Fitting a minibinder to a Trm112p-domain protein

An exposed greasy patch with charged and polar edges poses a double chemical problem: a binder must cover the hydrophobic side chains while making up for the water it strips from their polar neighbours. The site considered here, on a Trm112p-domain-containing protein from Agaricomycetes, presented such a mixture. Every structure and binding effect described below came from computational prediction, and none was measured.

Target sequence: MVRLITHNILACHAKGCTSNNFPLQFQDVSIELREAEFNADFLRGFLPRLEWPALVGAARQLGDTSLPEEQPEMIDDEFLQKLHHVLLEIHVEEGAMVCPNCKHVYPISNGIPNMLLAEHEIG

Starting binder, 72 residues: KKKKELILKIIYLLYQAKKKGLNSRLYRQISRLISIFIDIALDDDDDDDDDDGILSVMSMIIEDVKKIILRV

Here is the predicted structure of the unmutated complex.
Amino acid sequence: MVRLITHNILACHAKGCTSNNFPLQFQDVSIELREAEFNADFLRGFLPRLEWPALVGAARQLGDTSLPEEQPEMIDDEFLQKLHHVLLEIHVEEGAMVCPNCKHVYPISNGIPNMLLAEHEIG
Amino acid sequence: KKKKELILKIIYLLYQAKKKGLNSRLYRQISRLISIFIDIALDDDDDDDDDDGILSVMSMIIEDVKKIILRV
């Protein structure tokens, strides 16, 4: 289930980890490609709210290099199709996301990331 | 009508997040996503069903976030 749109909003929330805690880094992951409903108006609306460098970096970690390093000024249908695929159709099913700052591990199993912290990890 | 369904899903999601006692920073991350969705929905046109596709995509993503909260 972990889609890159979801990854783009998740940061480490371990206690004391308040800077350099985004984006979470994929580690030993497996992916699946699953079709999703394309909607250009949704993509145009979400685009200015994306953390773009994090999205491109995450996509490249997963083997997709189709997105430009910088967000383009002209938004055409070809770009929206690529964005749709990367943002909504790549699913991380197994592995982990790791904080680049504190190295806390958020495991992913059956497409569900464990974003919960044990009580001692909240310290 | 489709907008009402999305709003109810969001309310349920936020209720479940509080009930599960999510970390306040994780809750804020989820709330940011919801704020983005509300902004997109308000920028879309007014009083008809033209935006059913937008709401359908948002609903799909809300279900993903619900799985994170409920771990199912």

The binder lay with its second and third helices against the target. Each design carried one or two swaps and was compared with the template, meaning the best binder so far, initially the starting one. Residues belong to the binder unless identified as the target's.

The first design combined Arg25Met and Ile68Tyr, and predicted affinity fell sharply. From the second helix, Arg25 had hydrogen-bonded to the backbone of target His13, Ala14 and Cys17. Methionine lay against that loop but could not replace the bonds. In the third helix, tyrosine bonded to the backbone of target Met1 but gave up isoleucine's contact with target Met115. Either swap could have been responsible.

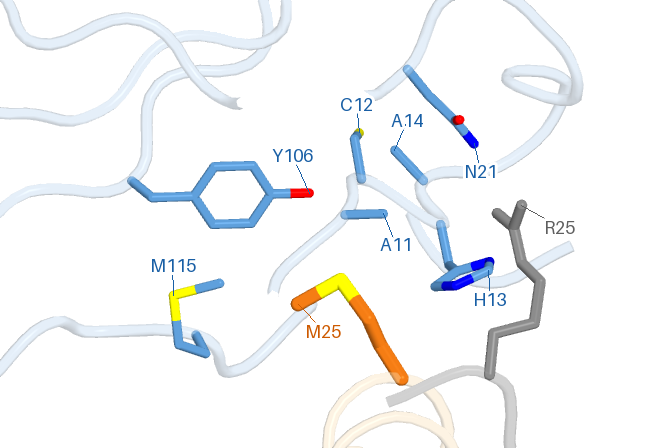
Arg25Met near target Cys12, His13 and Met115, with the old side chain gray, the new one orange and target residues blue. These views use one predicted model apiece and draw its polar contacts as dashes; the description keeps to bonds found in a majority of the models.

Ile36Met with Asp64Met brought a large predicted loss, and the binder could no longer be placed reliably. Ile36, in the second helix, had rested against target Phe46 and Arg49, while Asp64, in the third, had formed a salt bridge with target Arg3. Losing that charge pair was a plausible cause, though untested alone.

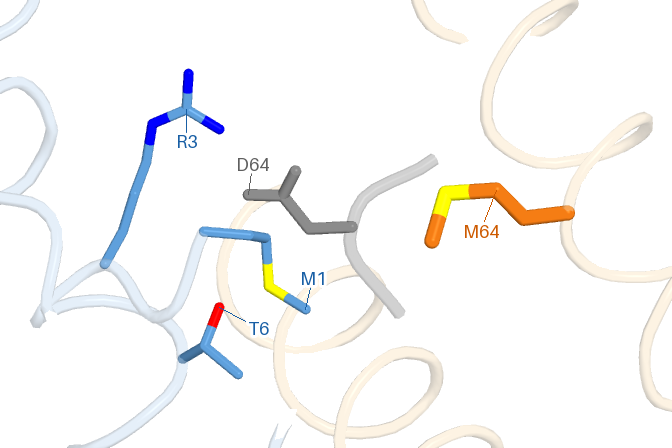
Asp64Met, laid onto the template's pose, near target Met1, Arg3 and Thr6.

Val57Pro, in the third helix, lowered predicted affinity. Proline kept valine's contact with target Phe42 and reached target Asn39, but Met58 left Phe42 and Ile54 left target Asp41. Proline lacks the amide hydrogen used in helical bonding, so it may have unsettled its neighbours.

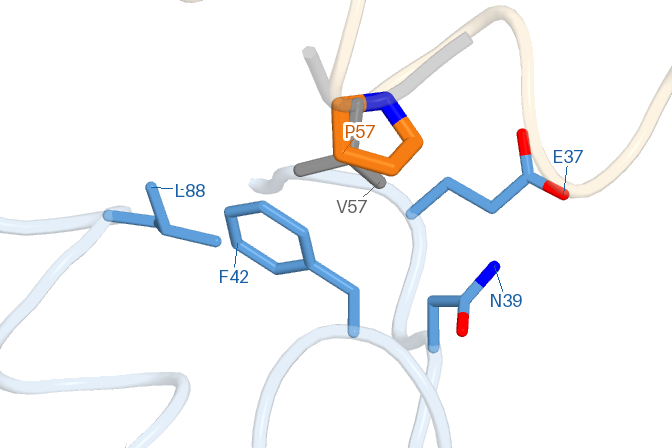
Val57Pro near target Asn39 and Phe42.

With Gln29Met and Asp64Ile, predicted binding was greatly reduced and no dependable pose emerged. Gln29, in the second helix, had touched target Leu10 and Ala11 and hydrogen-bonded to the latter's backbone. Hydrophobic replacements could reproduce neither that bond nor the salt bridge from Asp64.

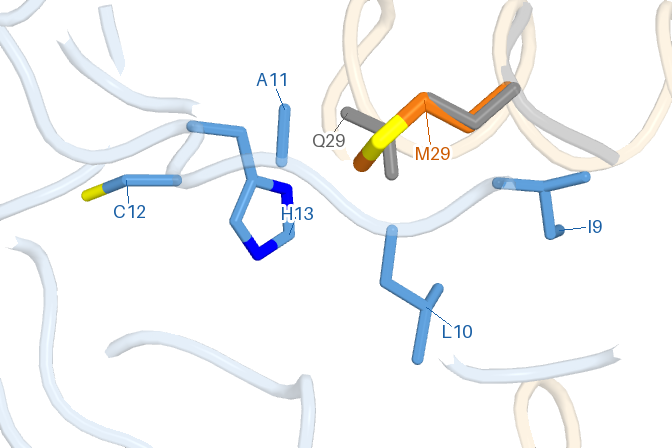
Gln29Met near target Leu10 and Ala11.

Pairing Arg25Leu with Ile36Val gave lower predicted affinity. Valine preserved the contacts with target Phe46 and Arg49, whereas leucine touched target His13 without arginine's backbone hydrogen bonds. That made position 25 the likelier source of the loss.

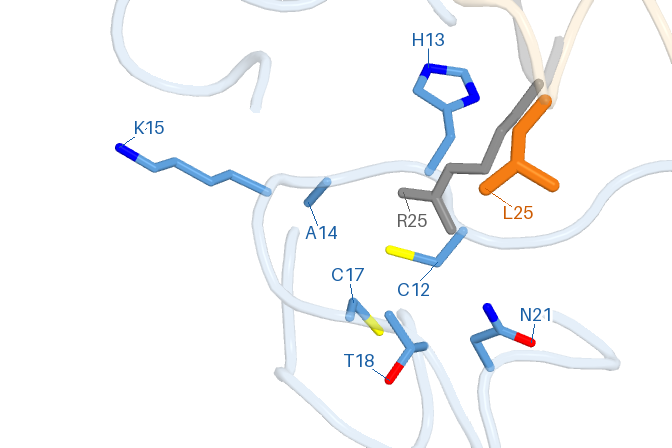
Arg25Leu near target His13, Ala14 and Cys17.

Asn23Leu and Lys67Arg together produced a predicted loss. Asn23, in the loop before the second helix, had leaned on target His13, but leucine found no lasting partner. Arginine touched target Met1 as lysine had, and elsewhere Asp50 came near the like-charged target Asp41. The lost contact or the repulsion may have contributed.

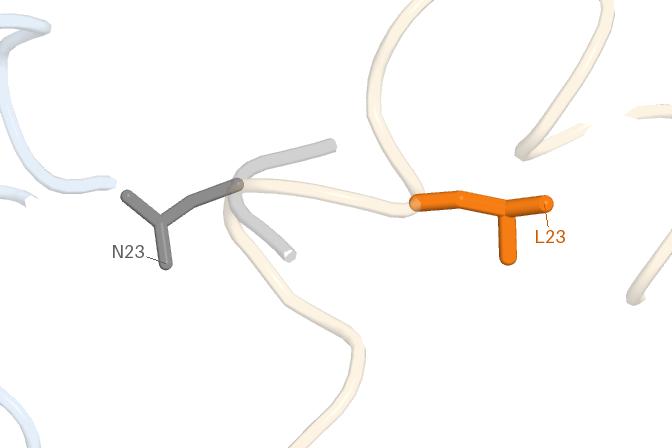
Asn23Leu, with the old binder laid onto the new pose and no target residue close enough to draw.

The next design carried Lys1Asn and Met58Ile, and predicted affinity rose. Position 1 had no steady target contact before or after. In the third helix, isoleucine took over methionine's place against target Phe42, and Ile40 also met that ring. A less flexible hydrophobic side chain may have suited the ring better, but the swaps were not separated. Both entered the template.

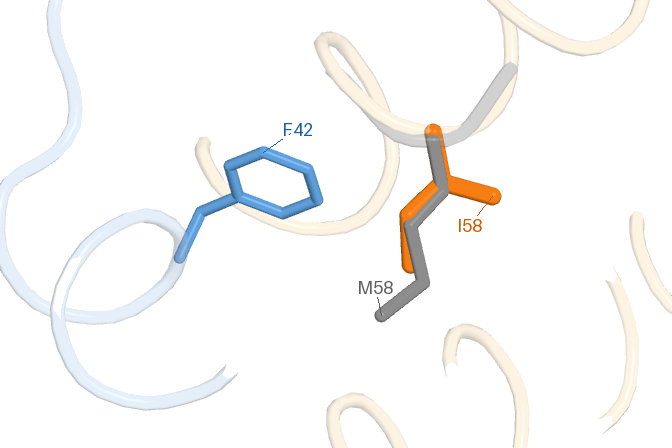
Met58Ile beside target Phe42.

Arg71Asn, in the binder's C-terminal loop, gave a predicted gain. In the template, arginine had only grazed target Ile112 and Leu116. Asparagine settled against Leu116, although Lys67 lost contact with Ile112. A short, neutral side chain seemed to fit this hydrophobic edge better than a long, charged one. This swap was also carried forward.

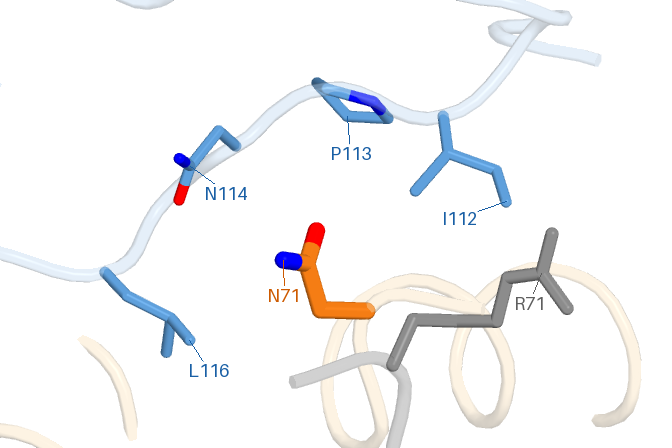
Arg71Asn near target Ile112, Asn114 and Leu116.

After Ile68Pro, predicted affinity was much lower. Isoleucine had covered target Pro113 and Met115; proline touched Ile112 and Pro113 instead, and Asp64 lost its contact with target Met1. Proline probably disturbed the end of the third helix as well as uncovering Met115.

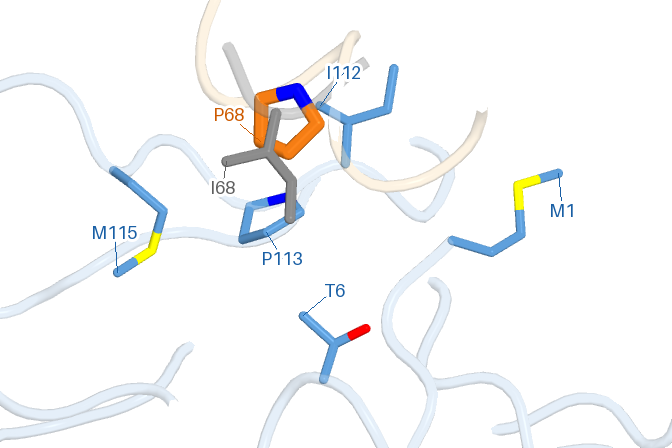
Ile68Pro near target Ile112, Pro113 and Met115.

Asp50Lys with Met60Leu left predicted binding essentially unchanged. Lysine removed a negative charge near target Asp41 but gained no steady partner. Leucine, further along the third helix, kept methionine's contact with target Arg3 and lost the one with Ala36. The effects were either small or offsetting, and neither swap was kept.

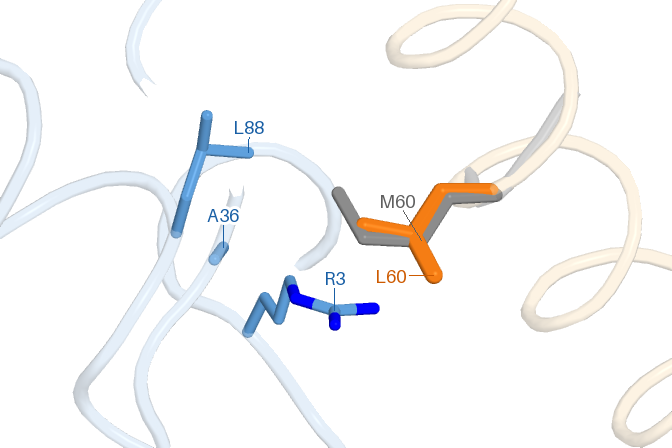
Met60Leu near target Arg3 and Ala36.

Predicted affinity dropped steeply with Leu33Lys and Ile61Phe. Leu33, in the second helix, had contacted target Ile9 and Phe46, and lysine retained only Ile9. Ile61, in the third, had fitted among target Ile5, Phe42 and Leu88, whereas phenylalanine met Ile5 and Ile9. The bonds from Arg32 and Asp39 to target Arg49 also vanished. Adding charge and bulk to this hydrophobic centre probably disrupted the fit.

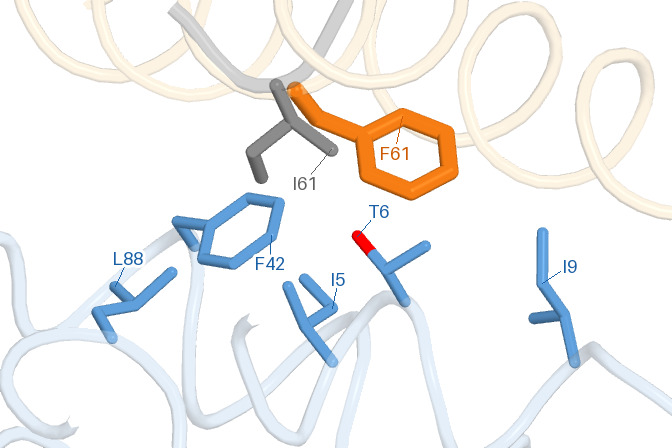
Ile61Phe near target Ile5, Ile9, Phe42 and Leu88.

Lys20Met and Asp50Asn made little difference to predicted affinity. Position 20, in the first helix, had no steady target contact in either form. Asparagine turned the like-charge encounter with target Asp41 into a hydrogen bond, but an exposed bond competes with water and may add little. The template stayed as it was.

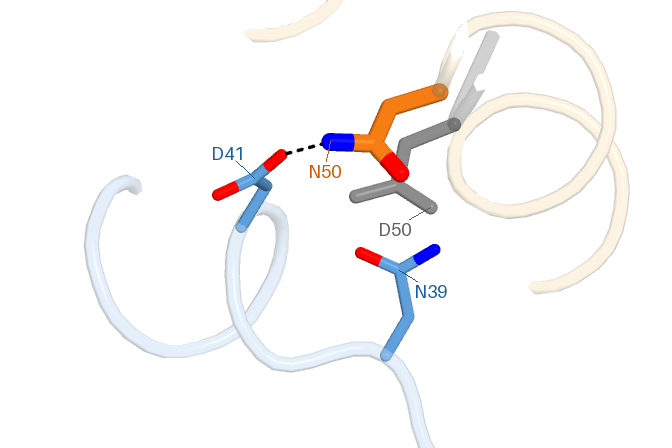
Asp50Asn near target Asn39 and Asp41.

With Asp44Val and Ser59Ala, predicted binding again held level, and the swaps were not adopted. Valine removed a negative charge in the second helix near target Asp41, and neither new side chain engaged the target. Repulsion at this edge appeared to cost little.

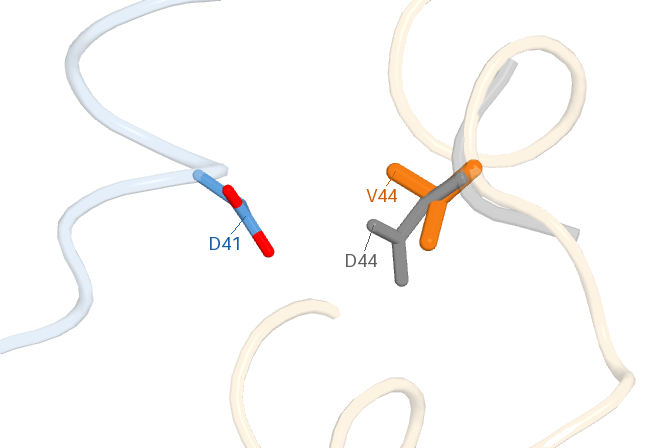
Asp44Val near target Asp41.

Arg25Trp plus Ile36Ala caused a large predicted loss. Tryptophan lay against target Leu10, Ala11 and His13 without arginine's backbone bonds, while Gln29 lost its bond to Ala11 and Leu26 left His13. The bulky ring may have crowded these neighbours. Alanine, meanwhile, no longer reached target Phe46.

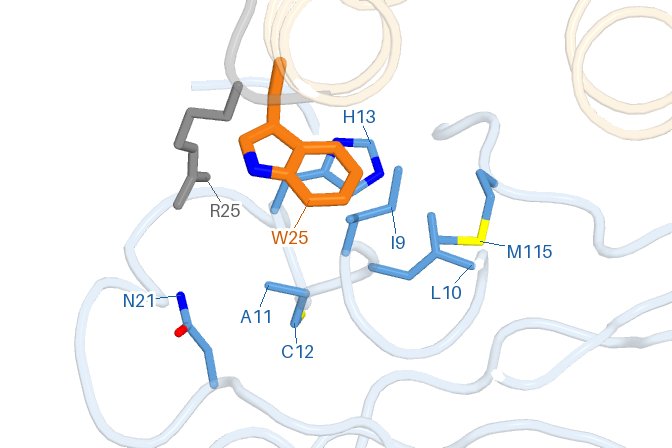
Arg25Trp near target Leu10, Ala11 and His13.

For Leu33Ile with Asp64Lys, predicted affinity was far lower and the binding pose became uncertain. Lysine put a positive charge where aspartate had paired with target Arg3, and isoleucine altered the shape that had met target Ile9 and Phe46. Asp64 replacements had now repeatedly coincided with an unreliable pose, although always alongside another swap.

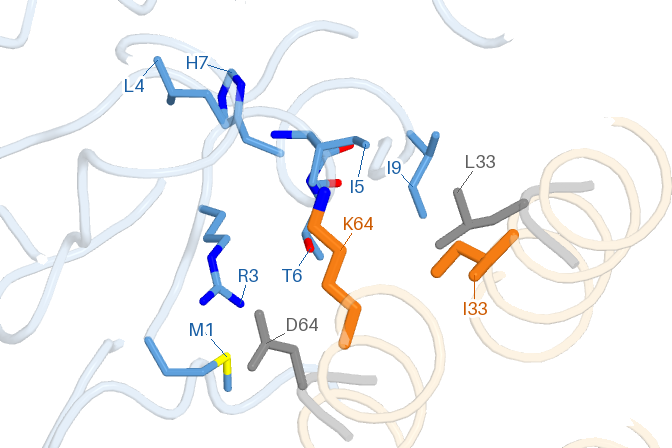
Asp64Lys and Leu33Ile, laid onto the template's pose, near target Arg3, Ile5 and Ile9.

Ile68Val and Asn71Asp reduced predicted binding greatly. Valine still touched target Pro113 and Met115, but aspartate left target Leu116 and only brushed Ile112. Like arginine before it, a charged residue seemed ill suited to position 71, though valine's smaller surface may also have mattered.

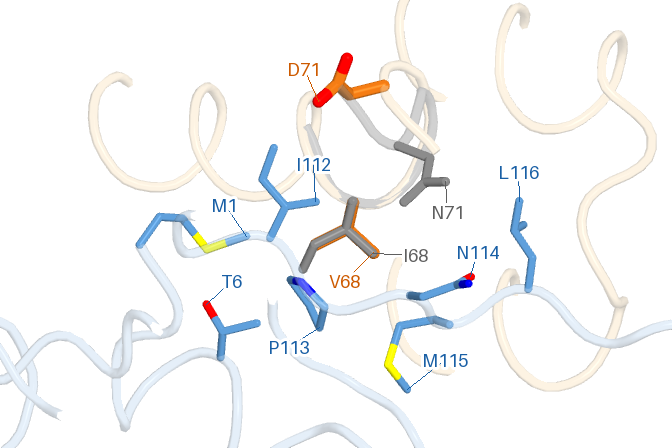
Ile68Val and Asn71Asp near target Ile112, Pro113, Met115 and Leu116.

Ile54Gln, early in the third helix, left predicted affinity about the same and was not retained. Glutamine gave up contact with target Asp41 but stayed against Phe42, suggesting that this position tolerated a polar side chain.

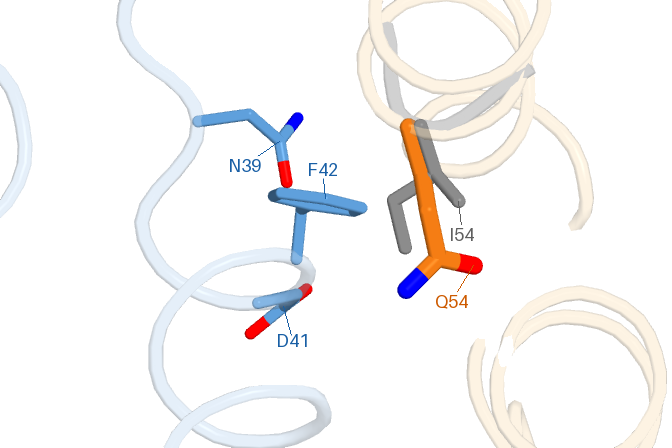
Ile54Gln near target Asp41 and Phe42.

Predicted affinity fell when Phe37Asn was combined with Val57Glu. From the second helix, Phe37 had pressed against target Phe42 and Phe46, which asparagine scarcely reached. Glutamate still touched Phe42, but Ile54 lost its contacts and Ser56 its hydrogen bond to target Glu37. Polar groups were probably poor cover for the aromatic patch.

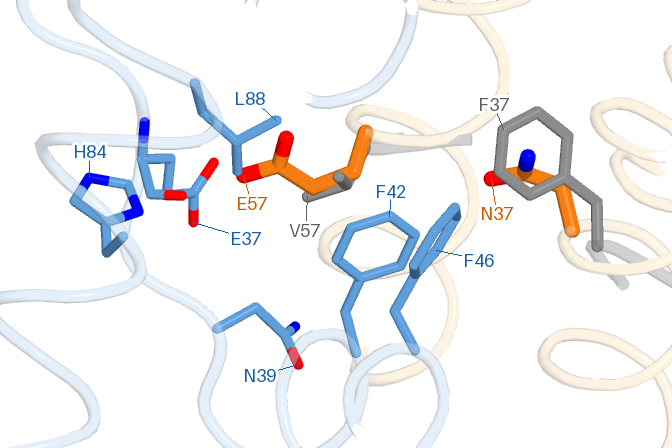
Val57Glu and Phe37Asn near target Glu37, Phe42 and Phe46.

Asp39Tyr with Ile40Asn, both in the second helix, resulted in much lower predicted affinity. Tyrosine forfeited the salt bridge to target Arg49, and Arg32 lost its bond to that residue's backbone. Asparagine made only faint contact where isoleucine had covered target Phe42, Gly45 and Phe46. Both charge pairing and hydrophobic cover suffered, so the blame could not be divided.

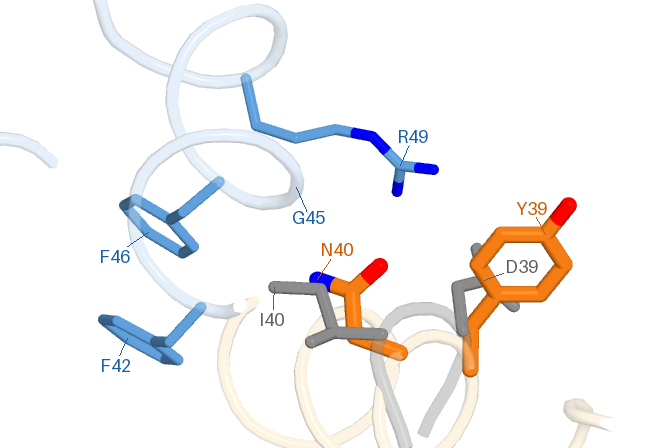
Ile40Asn and Asp39Tyr near target Phe42, Gly45, Phe46 and Arg49.

The best design overall carried Lys1Asn, Met58Ile and Arg71Asn. Its predicted affinity was far higher than the starting binder's, and its interface was modelled with confidence.

Final binder: NKKKELILKIIYLLYQAKKKGLNSRLYRQISRLISIFIDIALDDDDDDDDDDGILSVISMIIEDVKKIILNV

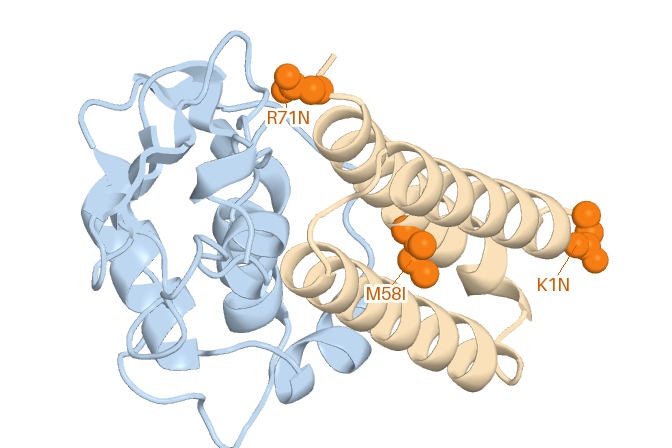
The final complex, with the target pale blue, the binder pale orange and side chains that differ from the start as orange spheres.

The predictions favored a hydrophobic centre, with Leu33, Ile36, Phe37, Ile40, Val57, Ile58 and Ile61 covering target Ile5, Ile9, Phe42, Phe46 and Leu88. Around it they favored specific polar partners: Arg25 and Gln29 for the backbone of the target's Ala11 to Cys17 loop, Asp39 for target Arg49 and Asp64 for target Arg3. Near the target's C-terminus, they favored Ile68 against Pro113 and Met115, and a small, neutral Asn71 against Leu116. Since most swaps came in pairs, many of these individual roles remained inferences.

Removing negative charges near target Asp41 brought no clear predicted benefit. The changes to avoid, by these predictions, were proline in the third helix, charged, polar or oversized side chains in the hydrophobic centre, charge at position 71, and greasy replacements for the polar residues that bonded to the target's backbone and arginines.